Target, a DUF1311 domain-containing protein from the Burkholderia cepacia complex: MLYFLSIGAVEAAEPNCVRAESSQEIFECSRGAREGAVRAVTLSYKNLLNRIQMQYVNDAALGVDFSKLAASSHKYWVIHTEKDCRIEAFDIEPGTQAYETTVNHCVARKSVERTTYLDSLVR

Starting design, a 67-residue minibinder: MSADPAFREFFYDLALASLSFRRLAEEIGSPEEVRRILERMWRAAQEYRDEPGFEQKIFALFRAYRR

Structure prediction before any mutation:
């Protein structure tokens, strides 16, 4: 309980993602970019479910059907994205940092694209 | 050459781990010639640095090399 807090003075320096200085920093930045993009697309998906619920208040059964379709679509998008990003990284030996960086870039990019698509639905 | 040491390091990490480039390097056999080819590829790859999906363009360099 003595873990203190908001002052991250003991943490390693934050990676410089404006101007990475090493391939290690490129990897760290790729991981951060993926994490941020995945968080954003997850929020976008939840916001879509909220829009469906709000716009179908007068036909709740149809709203439930639409939400189930959206959930199924998003579940398969996650699985499909994982596979496609392995396709994009196919030339690189798995288990290398370069492989993980390539996958992270792919997931981040596809998550941004998916966010744009989901945000366009049920306006 | 010195324009972006981090991206150059990443490019060489990609080449070292690349199945396509490893096969090319095995076919050539000469370490000096492999080094010259990789440097030529690096000069092309510098232009991809800020493009989304730049890895695919780098992999295309590794696959499409003509002797």
């Amino acid at each position: 309980m003595l873990y203190f807090l908001s002052i991250g003075a003991v943490e390693a320096a934050e990676p410089n993602c404006v101007r990475a200085e090493s391939s290690q920093e490129i990897f760290e930045c790729s991981r951060g970019a993926r994490e941020g993009a995945v968080r954003a697309v997850t929020l976008s998906y939840k916001n879509l479910l909220n829009r469906i619920q709000m716009q179908y208040v007068n036909d709740a059964a149809l709203g439930v059907d639409f939400s189930k379709l959206a959930a199924s679509s998003h579940k398969y998008w996650v699985i499909h994205t994982e596979k496609d990003c392995r396709i994009e990284a196919f030339d690189i030996e798995p288990g290398t940092q370069a492989y993980e960086t390539t996958v992270n870039h792919c997931v981040a990019r596809k998550s941004v694209e998916r966010t744009t698509y989901l945000d366009s639905l049920v306006r | 050459m010195s324009a972006d040491p981090a991206f150059r390091e990443f490019f060489y990490d990609l080449a070292l781990a690349s199945l396509s480039f490893r096969r090319l390097a095995e076919e050539i056999g000469s370490p000096e010639e492999v080094r010259r080819i990789l440097e030529r590829m690096w000069r092309a790859a510098q232009e991809y640095r800020d493009e989304p999906g730049f890895e695919q363009k780098i992999f295309a360099l590794f696959r499409a090399y003509r002797r």

The site combined two parts of the target: a loop running into a helix around Ala20 to Ile26, and a stretch from Glu88 to His105. The binder's first helix lay across both, its second began beside target Asp91 and Glu93, and its fourth reached target Thr102 and His105.

All structures and binding changes here came from computational prediction, and none was measured. Each variant was built on the best design so far, the incumbent, and compared with it. Swaps were always in the binder, and target residues are labelled as such.

## Variant 1: positions 13, 22 and 52

Aspartate 13 went to proline, arginine 22 to leucine and proline 52 to glutamine. Asp13 had hydrogen-bonded to target Ser23, Arg22 had formed a salt bridge with target Glu93, and Pro52 had grazed target Arg109.

Following these swaps, the binder was predicted to bind far less tightly, and no reliable pose emerged. Proline could have disrupted the first helix, and leucine cannot form a salt bridge, but neither was tested alone.

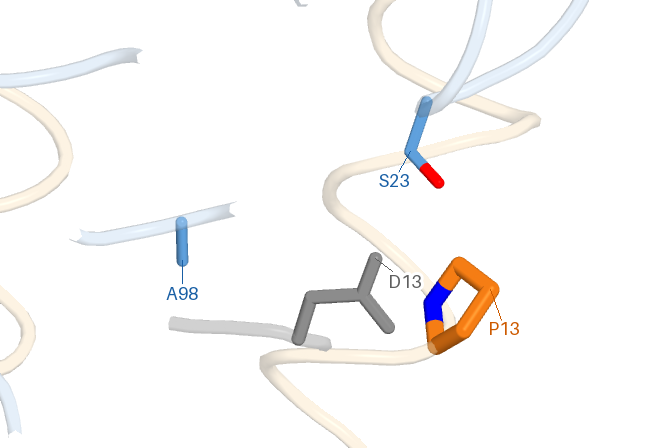
Aspartate 13 to proline, overlaid on the earlier pose near target Ser23 and Ala98, with the old side chain gray, the new one orange and target residues blue. Throughout, dashed lines are the polar contacts of just the one model drawn; a bond that most other predictions lack is treated as absent in the text.

## Variant 2: position 17

Alanine 17 went to glycine. At the end of the first helix, Ala17 had rested on target Thr96 and shared a backbone hydrogen bond with target Glu93.

This was likely a much poorer binder than the incumbent, with no dependable placement. Glycine removes the methyl group and loosens the backbone, which may have undermined both contacts.

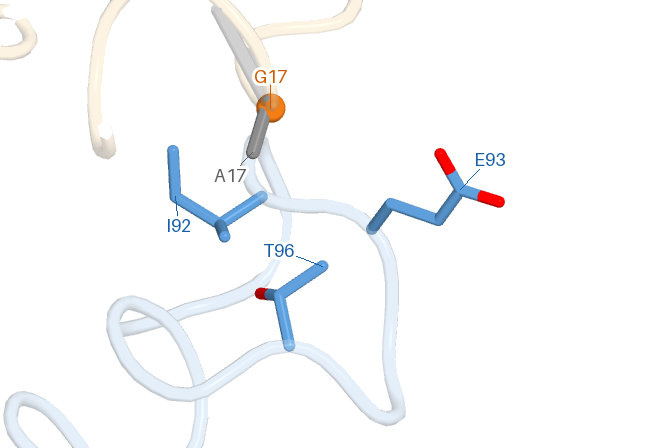
Alanine 17 to glycine, with target Ile92, Glu93 and Thr96.

## Variant 3: position 9

Glutamate 9 went to glutamine. Glu9, in the first helix, had lain against target Ser23 and hydrogen-bonded to its backbone.

Predicted affinity declined steeply, and the pose became uncertain. The two side chains are nearly the same shape, so the charge probably mattered: a carboxylate accepts a backbone hydrogen bond more strongly than an amide does.

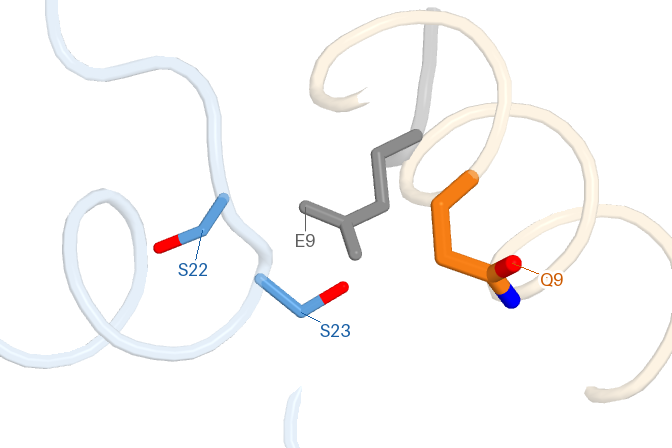
Glutamate 9 to glutamine, with target Ser22 and Ser23.

## Variant 4: position 17

Alanine 17 went to phenylalanine, putting a ring where a methyl group had met target Thr96, next to the backbone bond with target Glu93.

The swap sharply reduced predicted affinity and left no convincing complex. A rigid ring may have crowded the two backbones. Taken with glycine, this suggested a need for something compact that also favors a helix.

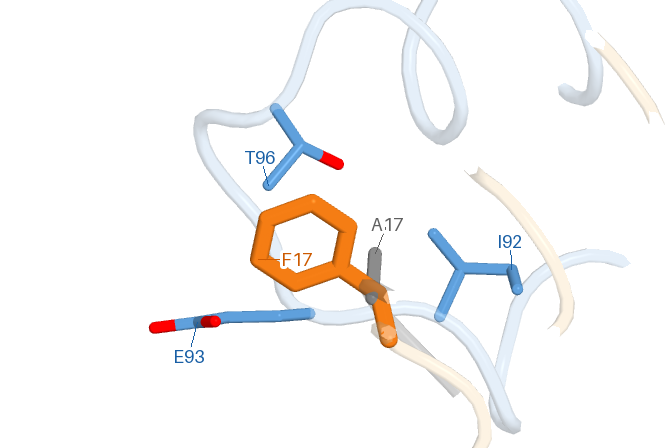
Alanine 17 to phenylalanine, overlaid on the earlier pose by target Ile92, Glu93 and Thr96.

## Variant 5: position 18

Serine 18 went to lysine. From the loop between the first two helices, Ser18 had hydrogen-bonded to target Asp91.

Relative to the incumbent, this was expected to bind far worse, and it could not be placed with confidence. Lysine beside aspartate looks attractive, but its long chain perhaps suited this close turn less well than a short hydroxyl.

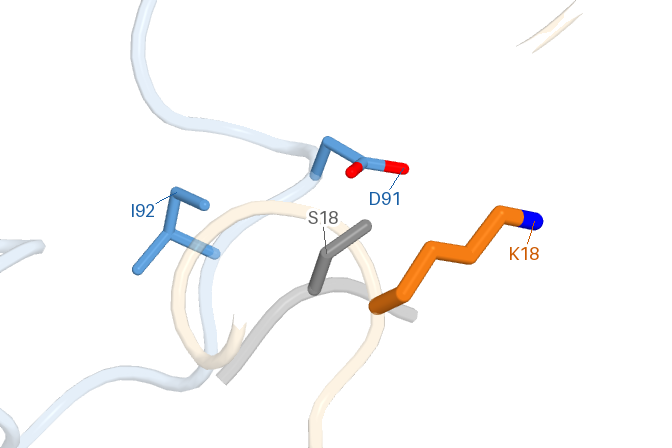
Serine 18 to lysine, overlaid on the earlier pose by target Asp91 and Ile92.

## Variant 6: position 6

Alanine 6 went to glutamate. Early in the first helix, Ala6 had nestled against target Ala20, Glu21 and Ser22.

Modelled affinity trailed the incumbent's by a wide margin, with no trustworthy pose. Glutamate probably brought too much bulk to a snug spot, along with negative charge near target Glu21.

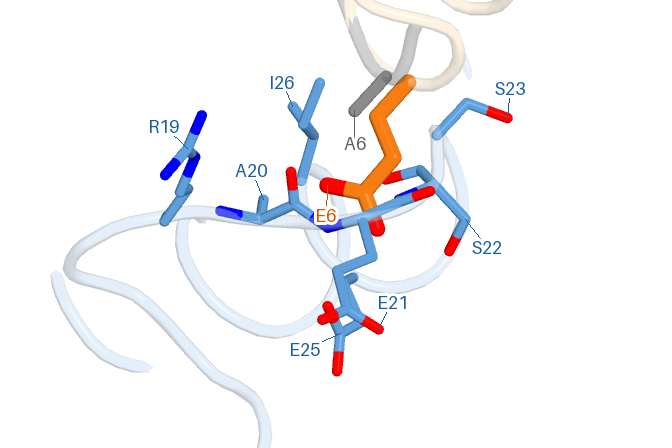
Alanine 6 to glutamate, overlaid on the earlier pose by target Ala20, Glu21, Ser22 and Ile26.

## Variant 7: position 9

Glutamate 9 went to leucine, replacing the side chain that had touched target Ser23 and bonded to its backbone.

After this swap, the binder was predicted to hold the target much less tightly, and its position was unresolved. Leucine can pack but its side chain cannot hydrogen-bond. As with glutamine, the missing carboxylate was the likely cause.

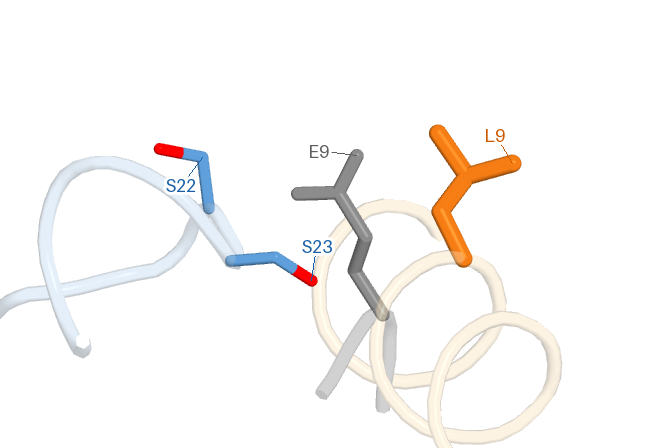
Glutamate 9 to leucine, with target Ser22 and Ser23.

## Variant 8: position 3

Alanine 3 went to threonine. Ala3, in the binder's N-terminal tail, had made no consistent contact with the target.

This was predicted to be a better binder and became the incumbent. Thr3 lay against target Arg19 and Glu21, and hydrogen-bonded to the backbone of target Ala20 through both its own backbone and its side chain. The hydroxyl probably helped pin a loose tail to the target's loop.

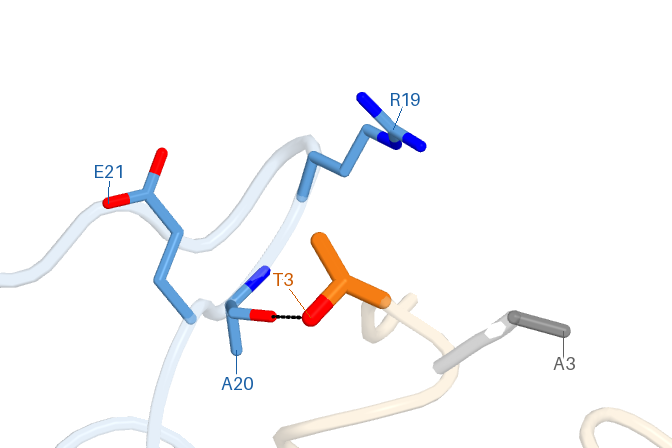
Alanine 3 to threonine, with the old binder overlaid on the new pose by target Arg19, Ala20 and Glu21.

## Variant 9: position 59

Phenylalanine 59 went to leucine. From the fourth helix, Phe59 had pressed on target Asp91, Ile92 and Thr102.

Predicted affinity improved, and Leu59 was carried forward alongside Thr3. Leucine kept target Asp91 and Ile92 but gave up target Thr102. Meanwhile, target Asp91 gained a salt bridge from binder Arg63 and another hydrogen bond from the backbone of binder Leu19. The smaller side chain may have let these neighbors settle around the aspartate.

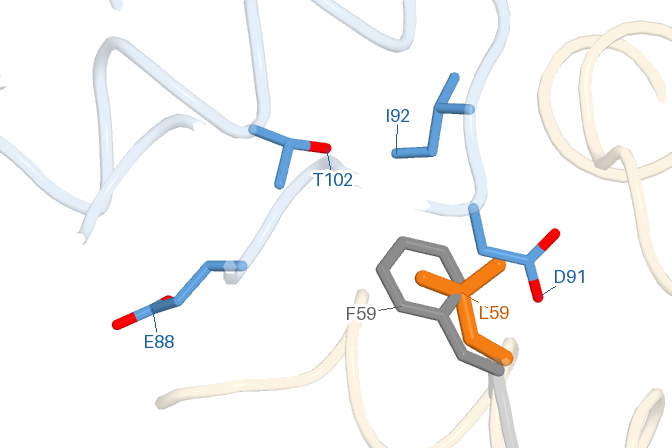
Phenylalanine 59 to leucine, with target Glu88, Asp91, Ile92 and Thr102.

## Variant 10: position 54

Phenylalanine 54 went to tyrosine. Phe54, in the fourth helix, had leaned on target His105.

The swap was about neutral for predicted affinity, so the incumbent stayed. Tyr54 only brushed target Ile26 and His105. Keeping an aromatic ring was apparently enough, and the hydroxyl offered no evident benefit.

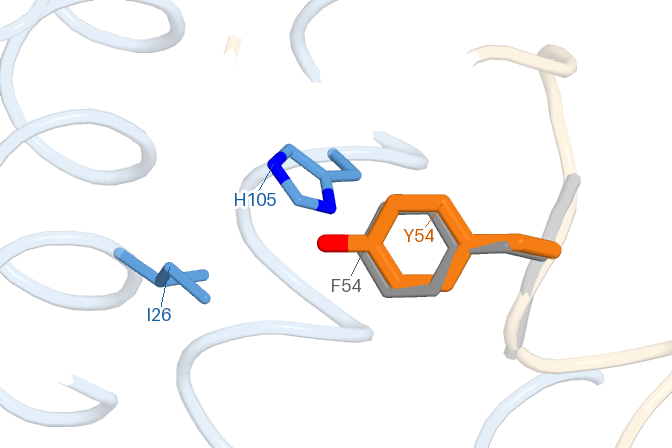
Phenylalanine 54 to tyrosine, with target Ile26 and His105.

## Variant 11: position 10

Phenylalanine 10 went to isoleucine. From the first helix, Phe10 had spanned target Ile26, Ala98 and Thr101.

Compared with the incumbent, this was expected to bind much worse. Ile10 kept target Ile26 and Thr101 but missed target Ala98. Binder Glu9 picked up target Ser22, while binder Ser2 and Arg22 lost packing on target Ala20 and Glu93, respectively. A shorter, branched side chain probably could not fill the ring's space.

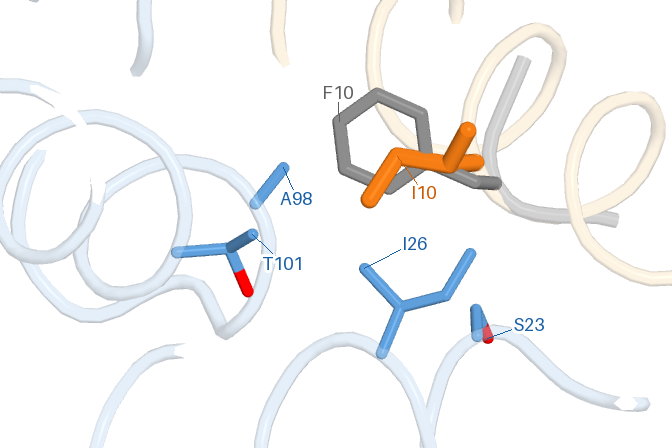
Phenylalanine 10 to isoleucine, with target Ile26, Ala98 and Thr101.

## Variant 12: position 3

Threonine 3 went to isoleucine. Thr3 had touched target Arg19 and made two kinds of hydrogen bond to the backbone of target Ala20.

Computed affinity fell far short of the incumbent's, and no credible pose remained. Isoleucine is branched like threonine but larger and without a hydroxyl, supporting the idea that the small polar group anchored the tail.

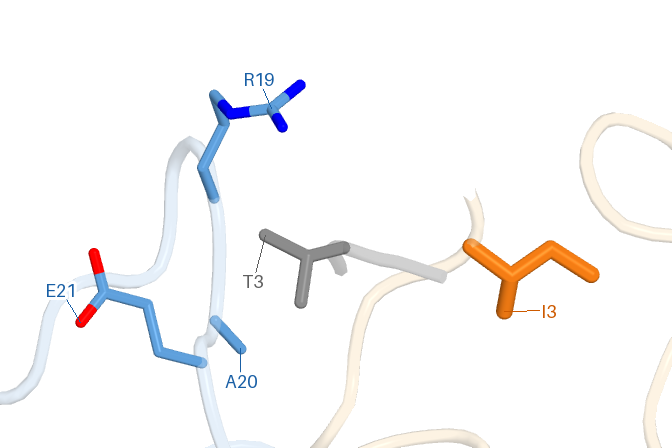
Threonine 3 to isoleucine, overlaid on the earlier pose by target Arg19, Ala20 and Glu21.

## Variant 13: position 10

Phenylalanine 10 went to methionine, a flexible replacement for the ring that had bridged target Ile26, Ala98 and Thr101.

With this swap, the binder was predicted to bind less tightly. Met10 retained only target Ile26, and binder Ser2 lost target Ala20. The ring's breadth again seemed important, though the contacts did not explain why methionine cost less than isoleucine.

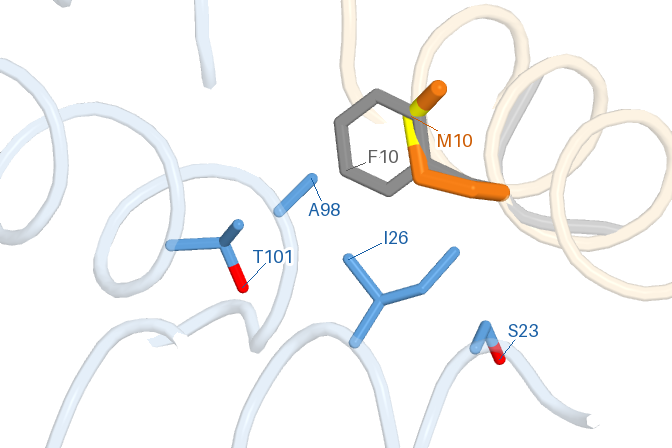
Phenylalanine 10 to methionine, with target Ile26, Ala98 and Thr101.

## Variant 14: positions 5, 51 and 56

Proline 5 went to lysine, glutamate 51 to valine and glutamine 56 to leucine. Pro5 and Glu51 had lacked stable target contacts, while Gln56 had lain against target Glu88 and hydrogen-bonded to its backbone.

The result was likely a better binder, and all three swaps joined the incumbent. Lys5 grazed target Glu21, Val51 still had no regular partner, and Leu56 packed against target Glu88 without the hydrogen bond. Binder Ala6 gained target Ile26, binder Glu9 shifted its packing from target Ser23 to Ser22 and lost a hydrogen bond to the Ser23 side chain, and binder Ser2 left target Ala20. The first helix may have seated differently, but no single swap could be credited.

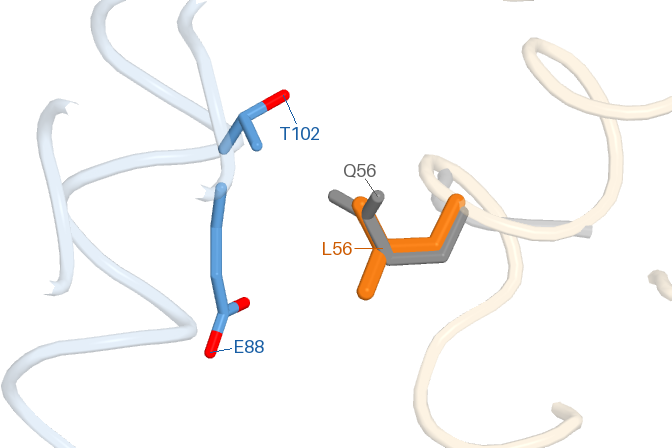
Glutamine 56 to leucine, with target Glu88 and Thr102.

## Variant 15: position 54

Phenylalanine 54 went to glutamate, exchanging the ring against target His105 for an acid.

Predicted affinity dropped heavily, and the binder had no well-defined placement. Since tyrosine had been tolerated, the position probably needed aromatic or hydrophobic bulk, whether for the interface or for the binder's own fold.

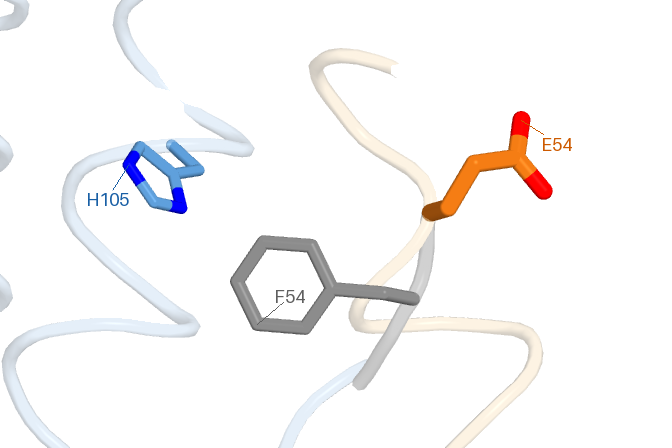
Phenylalanine 54 to glutamate, with target His105.

## Variant 16: positions 3, 17 and 20

Threonine 3 went to tryptophan, alanine 17 to glutamate and serine 20 to asparagine. Thr3 had held target Arg19 through Glu21, Ala17 had met target Glu93 and Thr96, and Ser20 had bonded to target Asp91 through both backbone and side chain.

Together, the swaps greatly reduced predicted affinity. Trp3 touched target Ala20 and Ile26 but lost threonine's hydrogen bonds. Glu17 kept alanine's contacts while placing like charge near target Glu93. Asn20 retained only the side-chain bond to target Asp91, and binder Leu19 also lost a bond there. Any of these could have contributed.

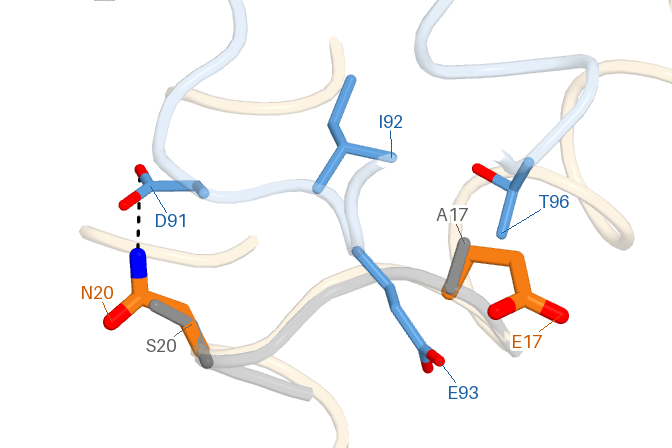
Alanine 17 to glutamate and serine 20 to asparagine, with target Asp91, Glu93 and Thr96.

## Variant 17: position 55

Glutamate 55 went to aspartate. In the fourth helix, Glu55 had rested on target Thr102 and hydrogen-bonded to target His105.

This was expected to bind about the same as the incumbent and was not kept. Asp55 preserved the bond to target His105 but no longer reached target Thr102. Binder Ser18 gained a bond to target Asp91 as binder Leu19 lost one, and binder Phe10 and Leu59 each shed some packing. The shorter acid seemed an adequate stand-in.

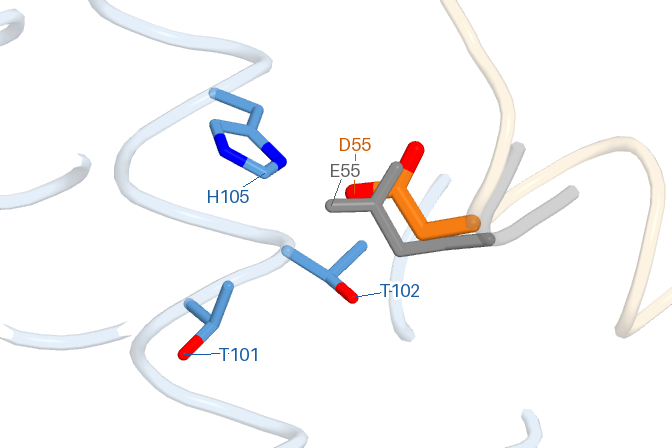
Glutamate 55 to aspartate, with target Thr101, Thr102 and His105.

## Variant 18: positions 3, 10 and 14

Threonine 3 went to valine, phenylalanine 10 to valine and leucine 14 to methionine. Thr3 had gripped the loop around target Ala20, Phe10 had covered target Ile26, Ala98 and Thr101, and Leu14 had sat against target Ile92 and Ala98.

Modelled affinity lagged far behind the incumbent's. Val3 made no lasting contact, Val10 touched only target Ser23, and Met14 kept only target Ile92. Binder Met1, Ser2 and Ala6 also lost contacts, despite gains elsewhere. The losses at 3 and 10 echoed the single swaps, while methionine's own effect remained unknown.

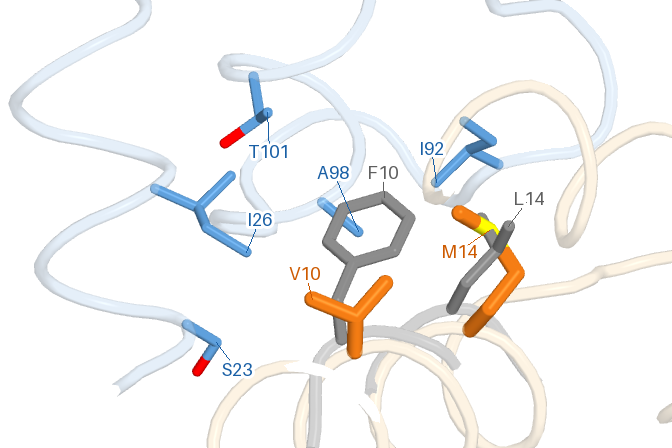
Phenylalanine 10 to valine and leucine 14 to methionine, with target Ser23, Ile26, Ile92, Ala98 and Thr101.

## Variant 19: position 55

Glutamate 55 went to serine, removing the acid that had touched target Thr102 and bonded to target His105.

The binder was predicted to bind about as tightly as the incumbent, which stayed in place. Ser55 gave up target His105 but both touched and hydrogen-bonded to target Thr102. With aspartate also tolerated, either polar partner appeared to suffice.

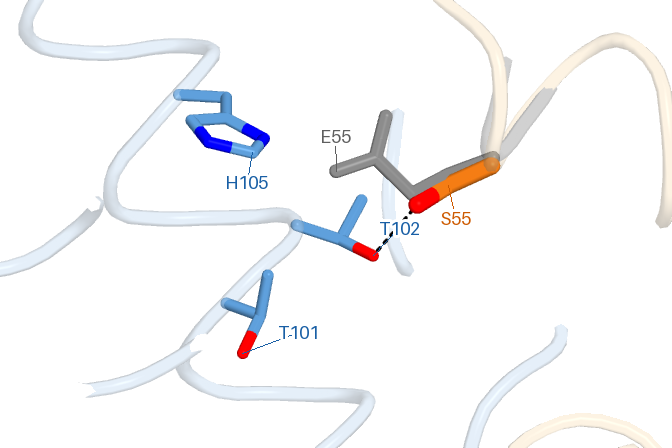
Glutamate 55 to serine, with target Thr101, Thr102 and His105.

## The final design and what the target wanted

The best design overall was variant 14: MSTDKAFREFFYDLALASLSFRRLAEEIGSPEEVRRILERMWRAAQEYRDVPGFELKILALFRAYRR

It carried Thr3, Lys5, Val51, Leu56 and Leu59, had a confidently modelled interface, and was predicted to bind far better than the start.

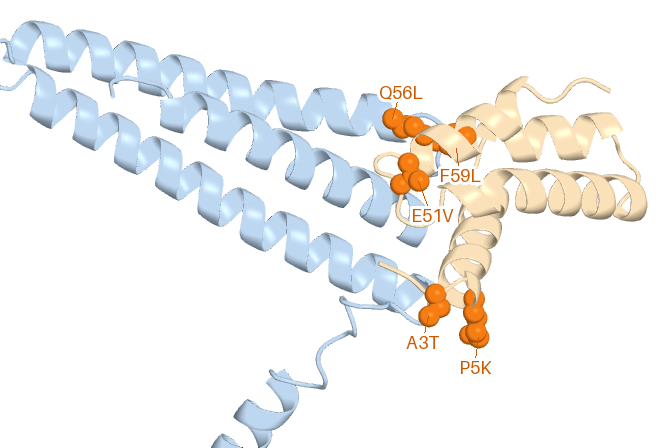
The final complex, with the target pale blue, the binder pale orange and the side chains that differ from the start as orange spheres.

Along the tail and first helix, the predictions favored threonine's hydroxyl at 3 for the backbone of target Ala20, a small alanine at 6, and a carboxylate at 9 for the backbone of target Ser23. They favored phenylalanine at 10 across target Ile26, Ala98 and Thr101, and alanine at 17 beside target Glu93 and Thr96. Binder Asp13, Leu14, Ser20 and Arg22 also made contacts, but were never swapped alone.

Around target Asp91, the predictions favored serine over lysine at 18 and leucine over phenylalanine at 59, with binder Leu19, Ser20 and Arg63 supplying hydrogen bonds and a salt bridge. Near target His105, position 54 accepted either aromatic tried, and 55 accepted glutamate, aspartate or serine.

The predictions argued against hydrophobic replacements at 3, acids at 6 or 54, losing the charge at 9, trading away the ring at 10, and glycine or a bulky ring at 17.